The target is a TetR-like C-terminal domain-containing protein from Paenibacillus.

Target sequence: MSPRIGLNLQMIVQTAIAIADEHGVQAVTLAVLAQQLKVRSPSLYNHIDGLPGLRREMALAGLHQLKETVMIAAVGRAGDMAIREIFRAYLNFVRKHPGLYEATLYVPEQPDEQLEQLHQNILDLVIQVLSAYHLTDEQLIHATRGLRSVLHGFSSLERSNGFALKEDVDESFEWILNVYVQGLKAMGTTTGA

Starting binder sequence: DWVDRFVARMSPRLRRALRYALRRAGVLEPTAADYFAAFIALVYGDETARRNRRTYEEQKRRQ

Backbone model:
Amino acid sequence: MSPRIGLNLQMIVQTAIAIADEHGVQAVTLAVLAQQLKVRSPSLYNHIDGLPGLRREMALAGLHQLKETVMIAAVGRAGDMAIREIFRAYLNFVRKHPGLYEATLYVPEQPDEQLEQLHQNILDLVIQVLSAYHLTDEQLIHATRGLRSVLHGFSSLERSNGFALKEDVDESFEWILNVYVQGLKAMGTTTGA
Amino acid sequence: DWVDRFVARMSPRLRRALRYALRRAGVLEPTAADYFAAFIALVYGDETARRNRRTYEEQKRRQ
Repeated sequence: MSPRIGLNLQMIVQTAIAIADEHGVQAVTLAVLAQQLKVRSPSLYNHIDGLPGLRREMALAGLHQLKETVMIAAVGRAGDMAIREIFRAYLNFVRKHPGLYEATLYVPEQPDEQLEQLHQNILDLVIQVLSAYHLTDEQLIHATRGLRSVLHGFSSLERSNGFALKEDVDESFEWILNVYVQGLKAMGTTTGA
Repeated sequence: DWVDRFVARMSPRLRRALRYALRRAGVLEPTAADYFAAFIALVYGDETARRNRRTYEEQKRRQ
């Protein structure tokens, strides 16, 4: 129960994010959410369109925060440094908010303007930073796929305890980040015809 | 509609990269729907892009 203020969308979404960060997105149900908020489940429907609507709102919140994370990492930086800071900030975001990050992987059942605008904003920020490497159109697609694959793959493996050997995981991250940056530089110096 | 605005808001560099991908797929004069599908394929994957395109085309036919 929220005796000082009434139930609103922000309270619902923030509570759902807290549950997801602690227990995973799958732990976020309308019943659990109603219990945490001390309301009856029907009260939630005044603010969200069922569990799919809640998943969408969580995705919007997560993508907004990821966009801000990428933007802050890139401000006042260019080339290698901007890429390195984006990689590190992204990993820190996933470590701090693993459930919120998981929520950003939501795939809408139909075209969704708000979700896709946030994805476009993030992608455009990344592409702006990649402009320093003078990539061809083909290379830019590969670089974009590579960035996402490394960040998502590393984060997912780390979350599932996929790095069981004693080697320092942060050193492994910095190693692959350096490989990626060196690859960008090599692509940019071999201008394609 | 919002897909037209979405494509217009893309950075020129992103749009150029997507046009390259579309030309490689045999789409020589891409529409806004083609750019949107290519964007969705880049972000989510081919199955989502095909599904979202079908939904968008169905919605357009009803207008």

All structures and outcomes here are computed, so each verdict reflects a predicted interface and not a measured affinity.

## Candidate 1: F6L

The starting binder is the first parent, the design against which a mutation is judged. Its F6, in helix 1, rests against target E116, Q117 and Q120, with a backbone hydrogen bond to Q120. F6L leaves predicted affinity essentially unchanged, and the parent stays. Leucine keeps these contacts, suggesting that an aromatic ring is unnecessary here.

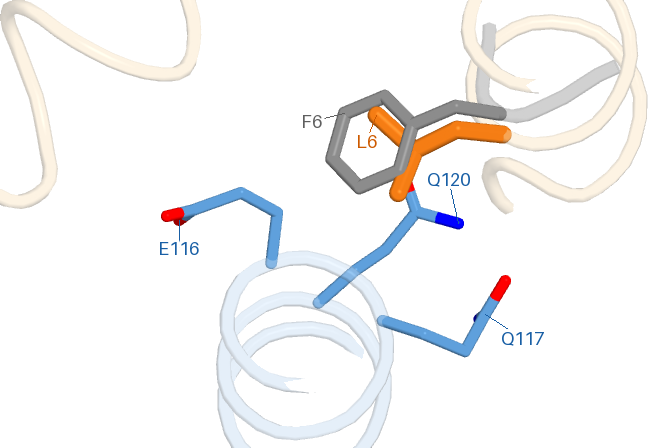
F6L beside target E116, Q117 and Q120, with the old side chain gray, the new one orange and target residues blue. In every panel, a dashed line is a polar contact in that particular model; a bond that most other predictions lack is treated as absent in the text.

## Candidate 2: R13G

Binder R13, in helix 2, touches target I127 and L140, forms a salt bridge with D137, and hydrogen-bonds to the backbone of L135 and T136. The calculation is indifferent to R13G. Glycine only grazes I127 and L140, so the arginine's elaborate network apparently contributes little overall.

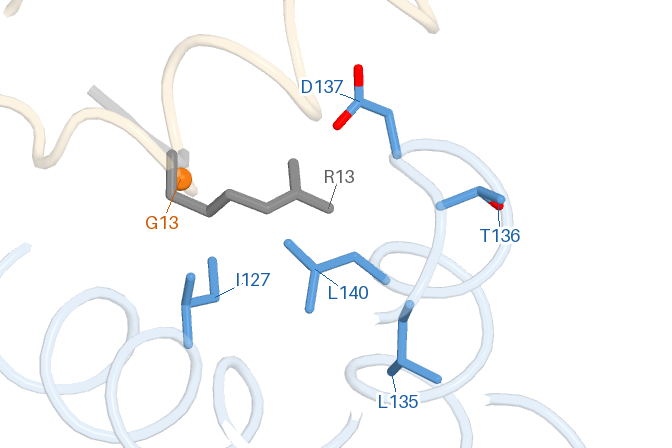
R13G with target I127, L135, T136, D137 and L140.

## Candidate 3: V43N

In binder helix 3, V43 leans on target H119 and hydrogen-bonds through its backbone to R148. With V43N, predicted binding is about the same. Asparagine gives up the H119 contact but retains the backbone bond, which requires no particular side chain.

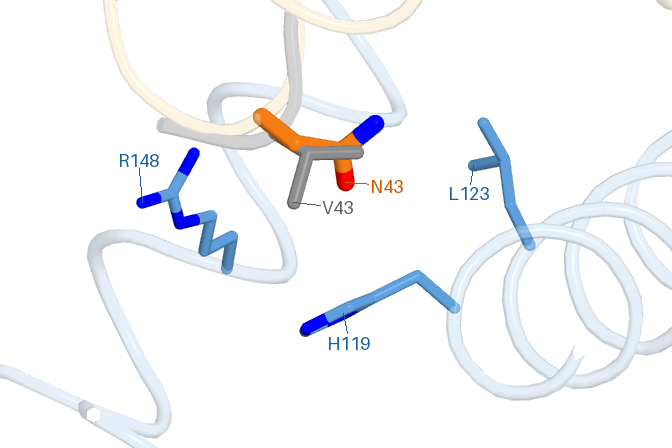
V43N near target H119, L123 and R148.

## Candidate 4: E57L

E57, in binder helix 4, has no lasting contact with the target. E57L is predicted to strengthen binding and becomes the parent. Leucine does not engage the target either, so contacts cannot explain the gain. An indirect effect on the helix or the binder's charge is possible.

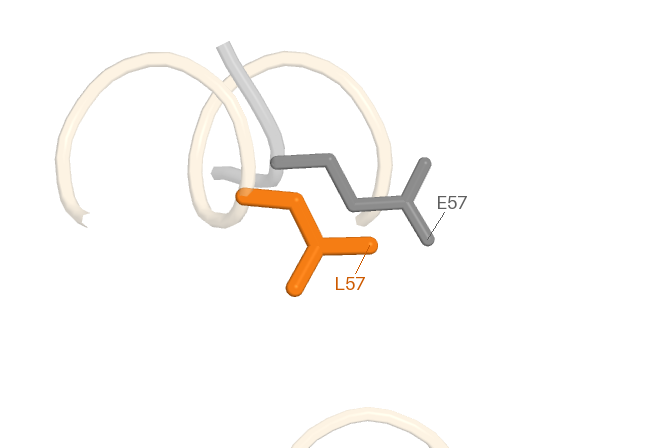
E57L, with no target residue close enough to be drawn.

## Candidate 5: L14K

Binder L14, in helix 2, meets the hydrophobic target residues L123 and I127. Predicted affinity is lower for L14K, which is set aside. Lysine still touches both and adds a hydrogen bond to Q120 and a salt bridge with D124, but binder M10 loses Q120 and F6 loses Q117. The new bonds probably fail to repay the cost of placing a charge beside a nonpolar patch and disturbing its neighbors.

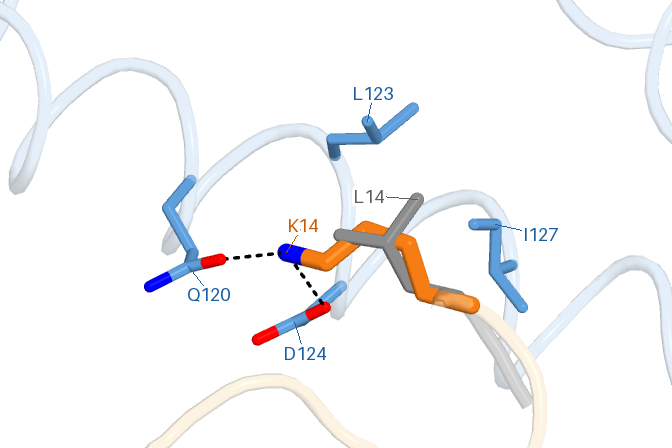
L14K among target Q120, L123, D124 and I127.

## Candidate 6: Y44L

Y44, in binder helix 3, lies against target V107, P108 and E116 and hydrogen-bonds to E116 and H119. The predicted effect of Y44L is strongly negative, and the mutation is dropped. The variant cannot be reliably placed on the target. Leucine lacks both the broad ring and the hydroxyl, and either loss could be responsible.

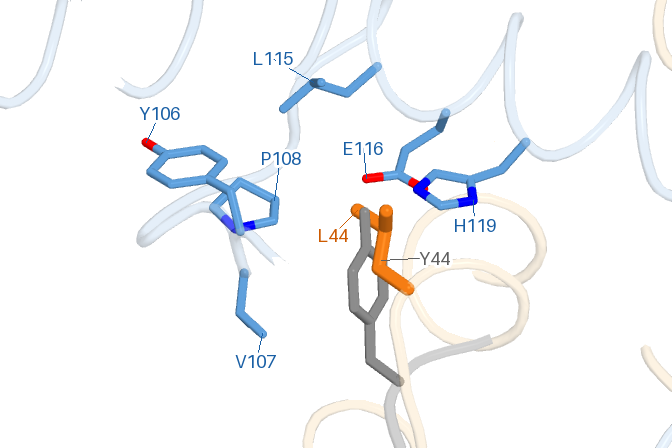
Y44L, laid onto the parent's pose, with target Y106, V107, P108, L115, E116 and H119.

## Candidate 7: V43Y

Binder V43 offers a small side chain to target H119 and a backbone bond to R148. V43Y is disfavored by the calculation and is not kept. Tyrosine preserves both interactions and also presses against R148, while binder Y44 gains contact with H119. Since asparagine is tolerated, the likelier problem is bulk than polarity.

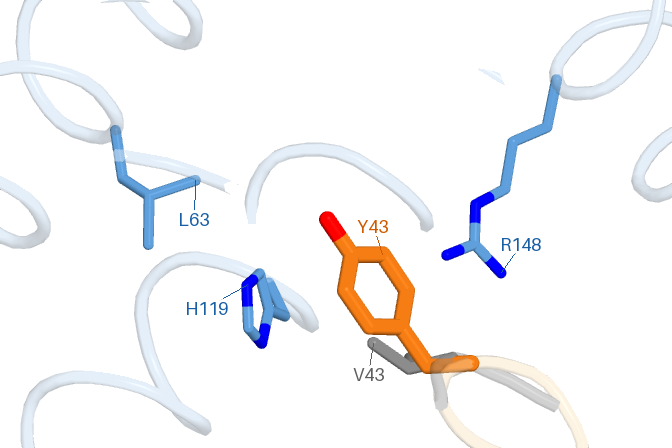
V43Y beside target L63, H119 and R148.

## Candidate 8: T55I

T55, in binder helix 4, sits against Q110 and P111 in a target loop. Predicted affinity is higher with T55I, which joins E57L in the parent. Isoleucine touches the same two residues. Replacing a hydroxyl with hydrocarbon plausibly gives a better match to the nonpolar proline ring.

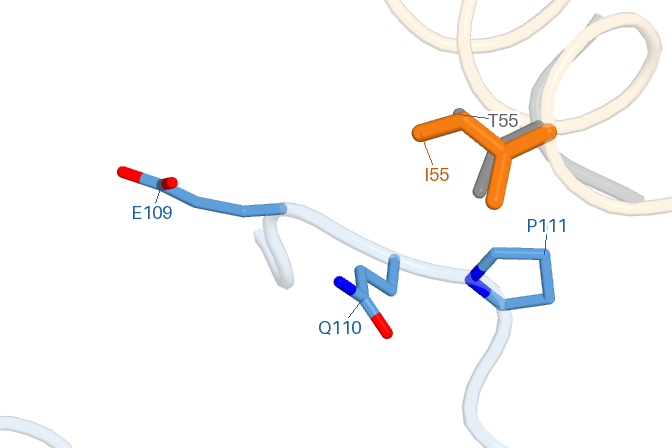
T55I with target E109, Q110 and P111.

## Candidate 9: Y44R

Binder Y44 now touches target V107, P108, E116 and H119, hydrogen-bonding to the last two. Y44R is predicted to weaken binding severely and is discarded. Again, no reliable binding arrangement emerges. Although arginine could in principle pair with E116, the two substitutions suggest that neither charge nor hydrophobicity alone replaces a rigid ring with a well-placed hydroxyl.

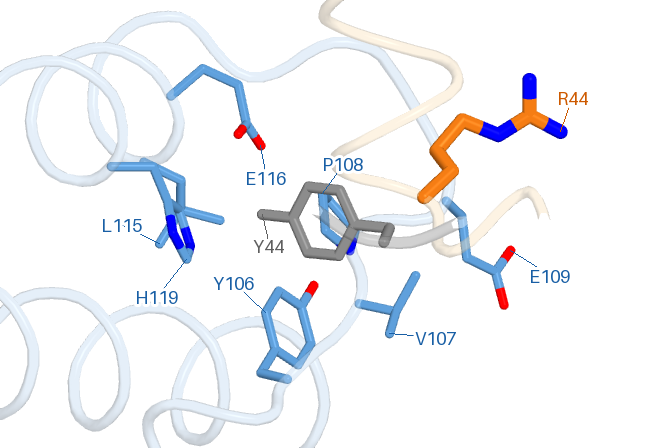
Y44R, laid onto the parent's pose, with target Y106, V107, P108, E109, L115, E116 and H119.

## Candidate 10: L14M

Binder L14 covers target L123 and I127. L14M makes no appreciable predicted difference, so leucine remains. Methionine holds both contacts and extends to Q120 and D124, while binder M10 loses Q120. Because lysine causes that same loss, its charge looks the better explanation for its penalty.

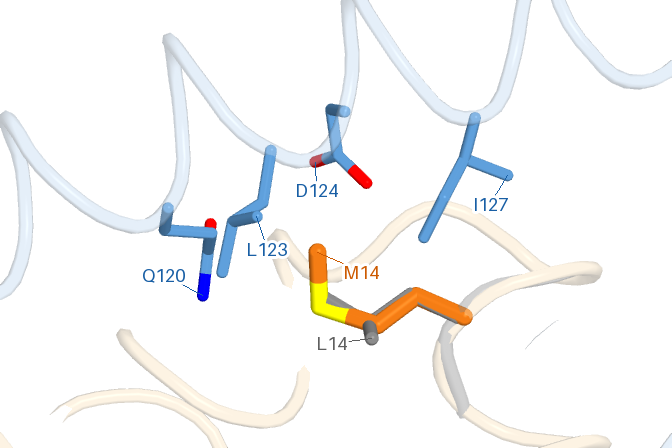
L14M among target Q120, L123, D124 and I127.

## Candidate 11: R13Y

Binder R13 reaches target I127, L140, D137 and the backbone of L135 and T136. The predicted effect of R13Y is neutral, and the parent is retained. Tyrosine abandons the polar bonds and lies against I127 and S131. With glycine also accepted, this position seems undemanding.

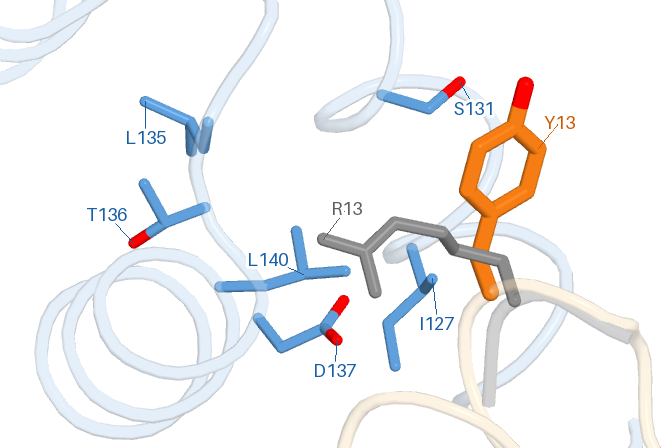
R13Y with target I127, S131, L135, T136, D137 and L140.

## Candidate 12: M10T

M10, in the loop after binder helix 1, touches target Q120 and bonds to it through the backbone. M10T is neither favored nor disfavored by the calculation and is not adopted. Threonine makes its own hydrogen bond to Q120, which may compensate for the lost contacts.

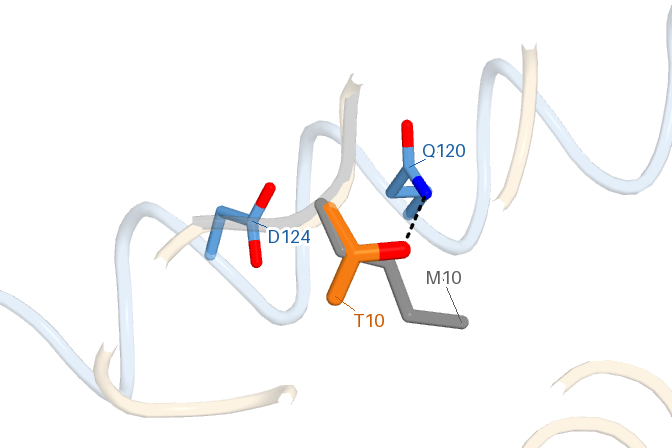
M10T near target Q120 and D124.

## Candidate 13: Y56W

Y56, in binder helix 4, only brushes target P111. Y56W is predicted to weaken binding, so tyrosine stays. Tryptophan's contact with P111 is just as marginal, leaving the decline unexplained by the interface.

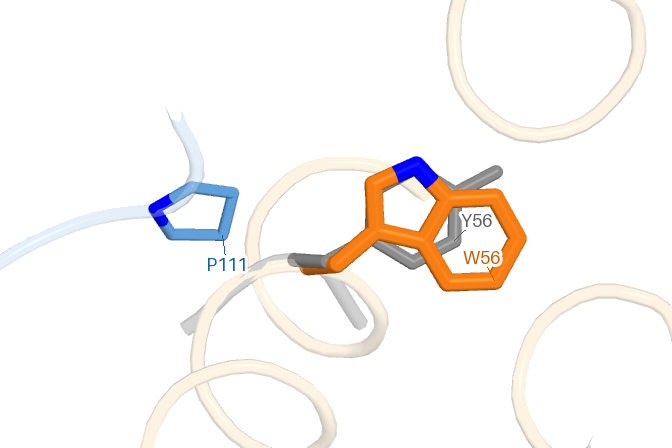
Y56W near target P111.

## Candidate 14: N52L

Binder N52, one helical turn from I55, touches target P111. The calculation favors N52L, and it is carried forward with T55I and E57L. Leucine contacts Q110 as well as P111. It probably joins I55 in a nonpolar surface that suits the proline better than an amide does.

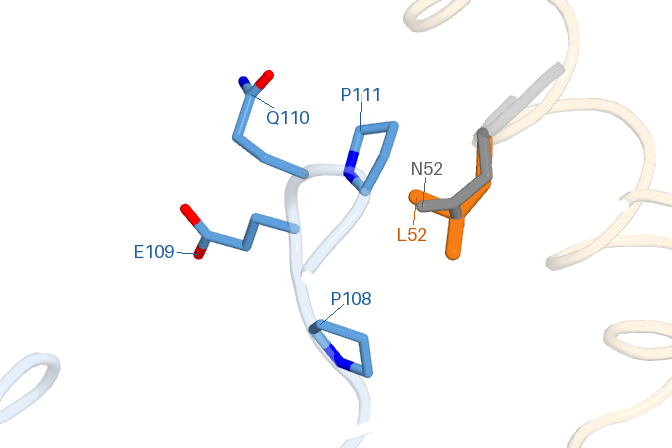
N52L against target P108, E109, Q110 and P111.

## Candidate 15: R9S

R9, in binder helix 1, makes a salt bridge with target E113 and a hydrogen bond to Q117. Predicted affinity holds steady with R9S, which is not taken up. Serine loses both interactions and bonds to Q120 instead, suggesting that these polar partners are interchangeable or of little weight.

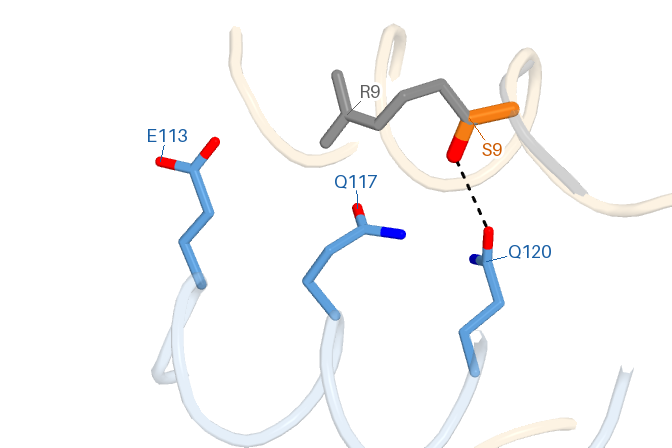
R9S with target E113, Q117 and Q120.

## Candidate 16: F39N

F39, in binder helix 3, nestles against target H119, Q120 and L123. Predicted affinity is much lower for F39N, and the parent stands. Asparagine finds no persistent partner, the binder shifts, and its F6, R9 and F36 lose contacts with target Q117, E113 and P111, respectively. The phenyl ring appears to seat the binder in a way that a small polar group cannot.

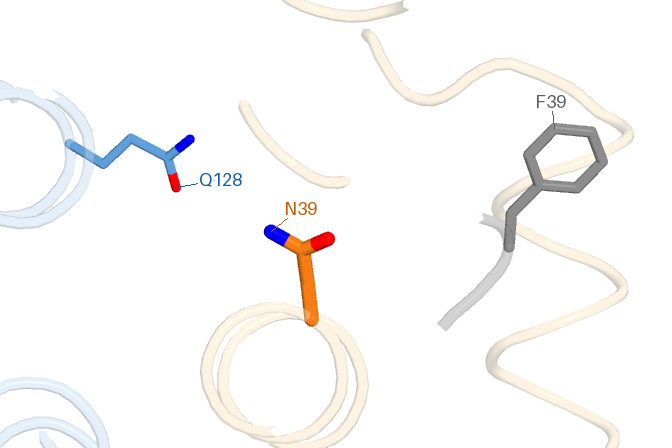
F39N with target Q128, the parent laid onto the variant's pose.

## Candidate 17: R5E

R5, in binder helix 1, forms a salt bridge with target E113. R5E has no clear predicted effect, and arginine is kept. Glutamate makes no stable target contact, so the bridge seems dispensable, perhaps because water competes well for both charges.

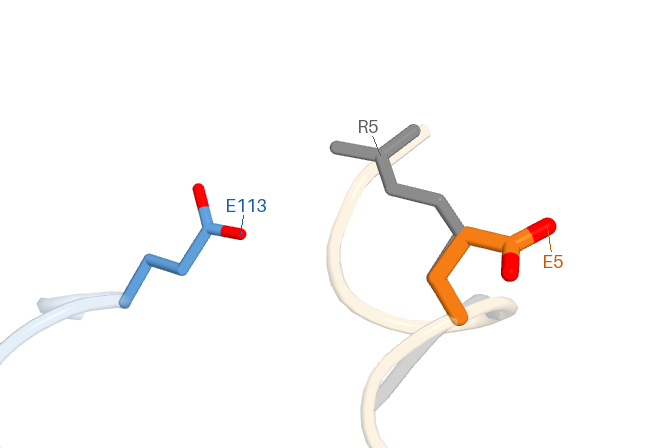
R5E near target E113.

## Candidate 18: R16K

Binder R16, in helix 2, pairs with target D137 in a salt bridge. R16K leaves predicted binding much as it was, and the parent is unchanged. Lysine preserves the bridge and rests against D137, so either cation appears to serve.

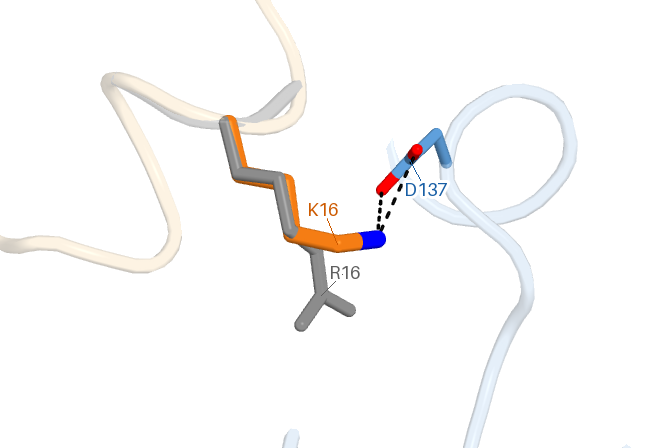
R16K beside target D137.

## What the predictions favor

The best design carries N52L/T55I/E57L, all in helix 4. Its interface is confidently modelled, and its predicted affinity is much higher than that of the starting binder.

Final binder sequence: DWVDRFVARMSPRLRRALRYALRRAGVLEPTAADYFAAFIALVYGDETARRLRRIYLEQKRRQ

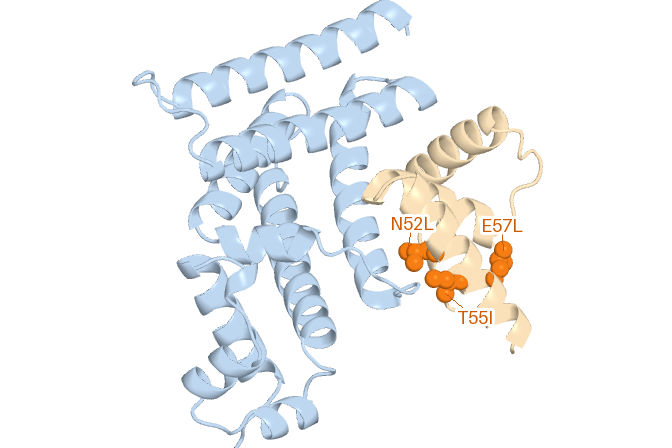
The final complex, with the target pale blue, the binder pale orange and the mutated side chains as orange spheres.

Among the positions tested, two aromatic residues in binder helix 3 appear to carry the interface. The predictions favor tyrosine at 44, spanning target V107 and P108 while bonding to E116 and H119, and phenylalanine at 39, against H119, Q120 and L123. They also favor an uncharged, hydrophobic side chain at binder position 14, facing target L123 and I127, and aliphatic ones at 52 and 55, facing Q110 and P111. Leucine at 57 helps for reasons the contacts do not reveal.

Binder positions 5, 6, 9, 10, 13 and 16 tolerate the substitutions tried, even those that remove a salt bridge, although each is tested singly. The changes to avoid, by these predictions, are leucine or arginine at 44, a small polar residue at 39, a positive charge at 14, a bulky ring at 43 and tryptophan at 56. Overall, the calculations reward well-fitted aromatic and nonpolar surfaces more than additional polar bonds.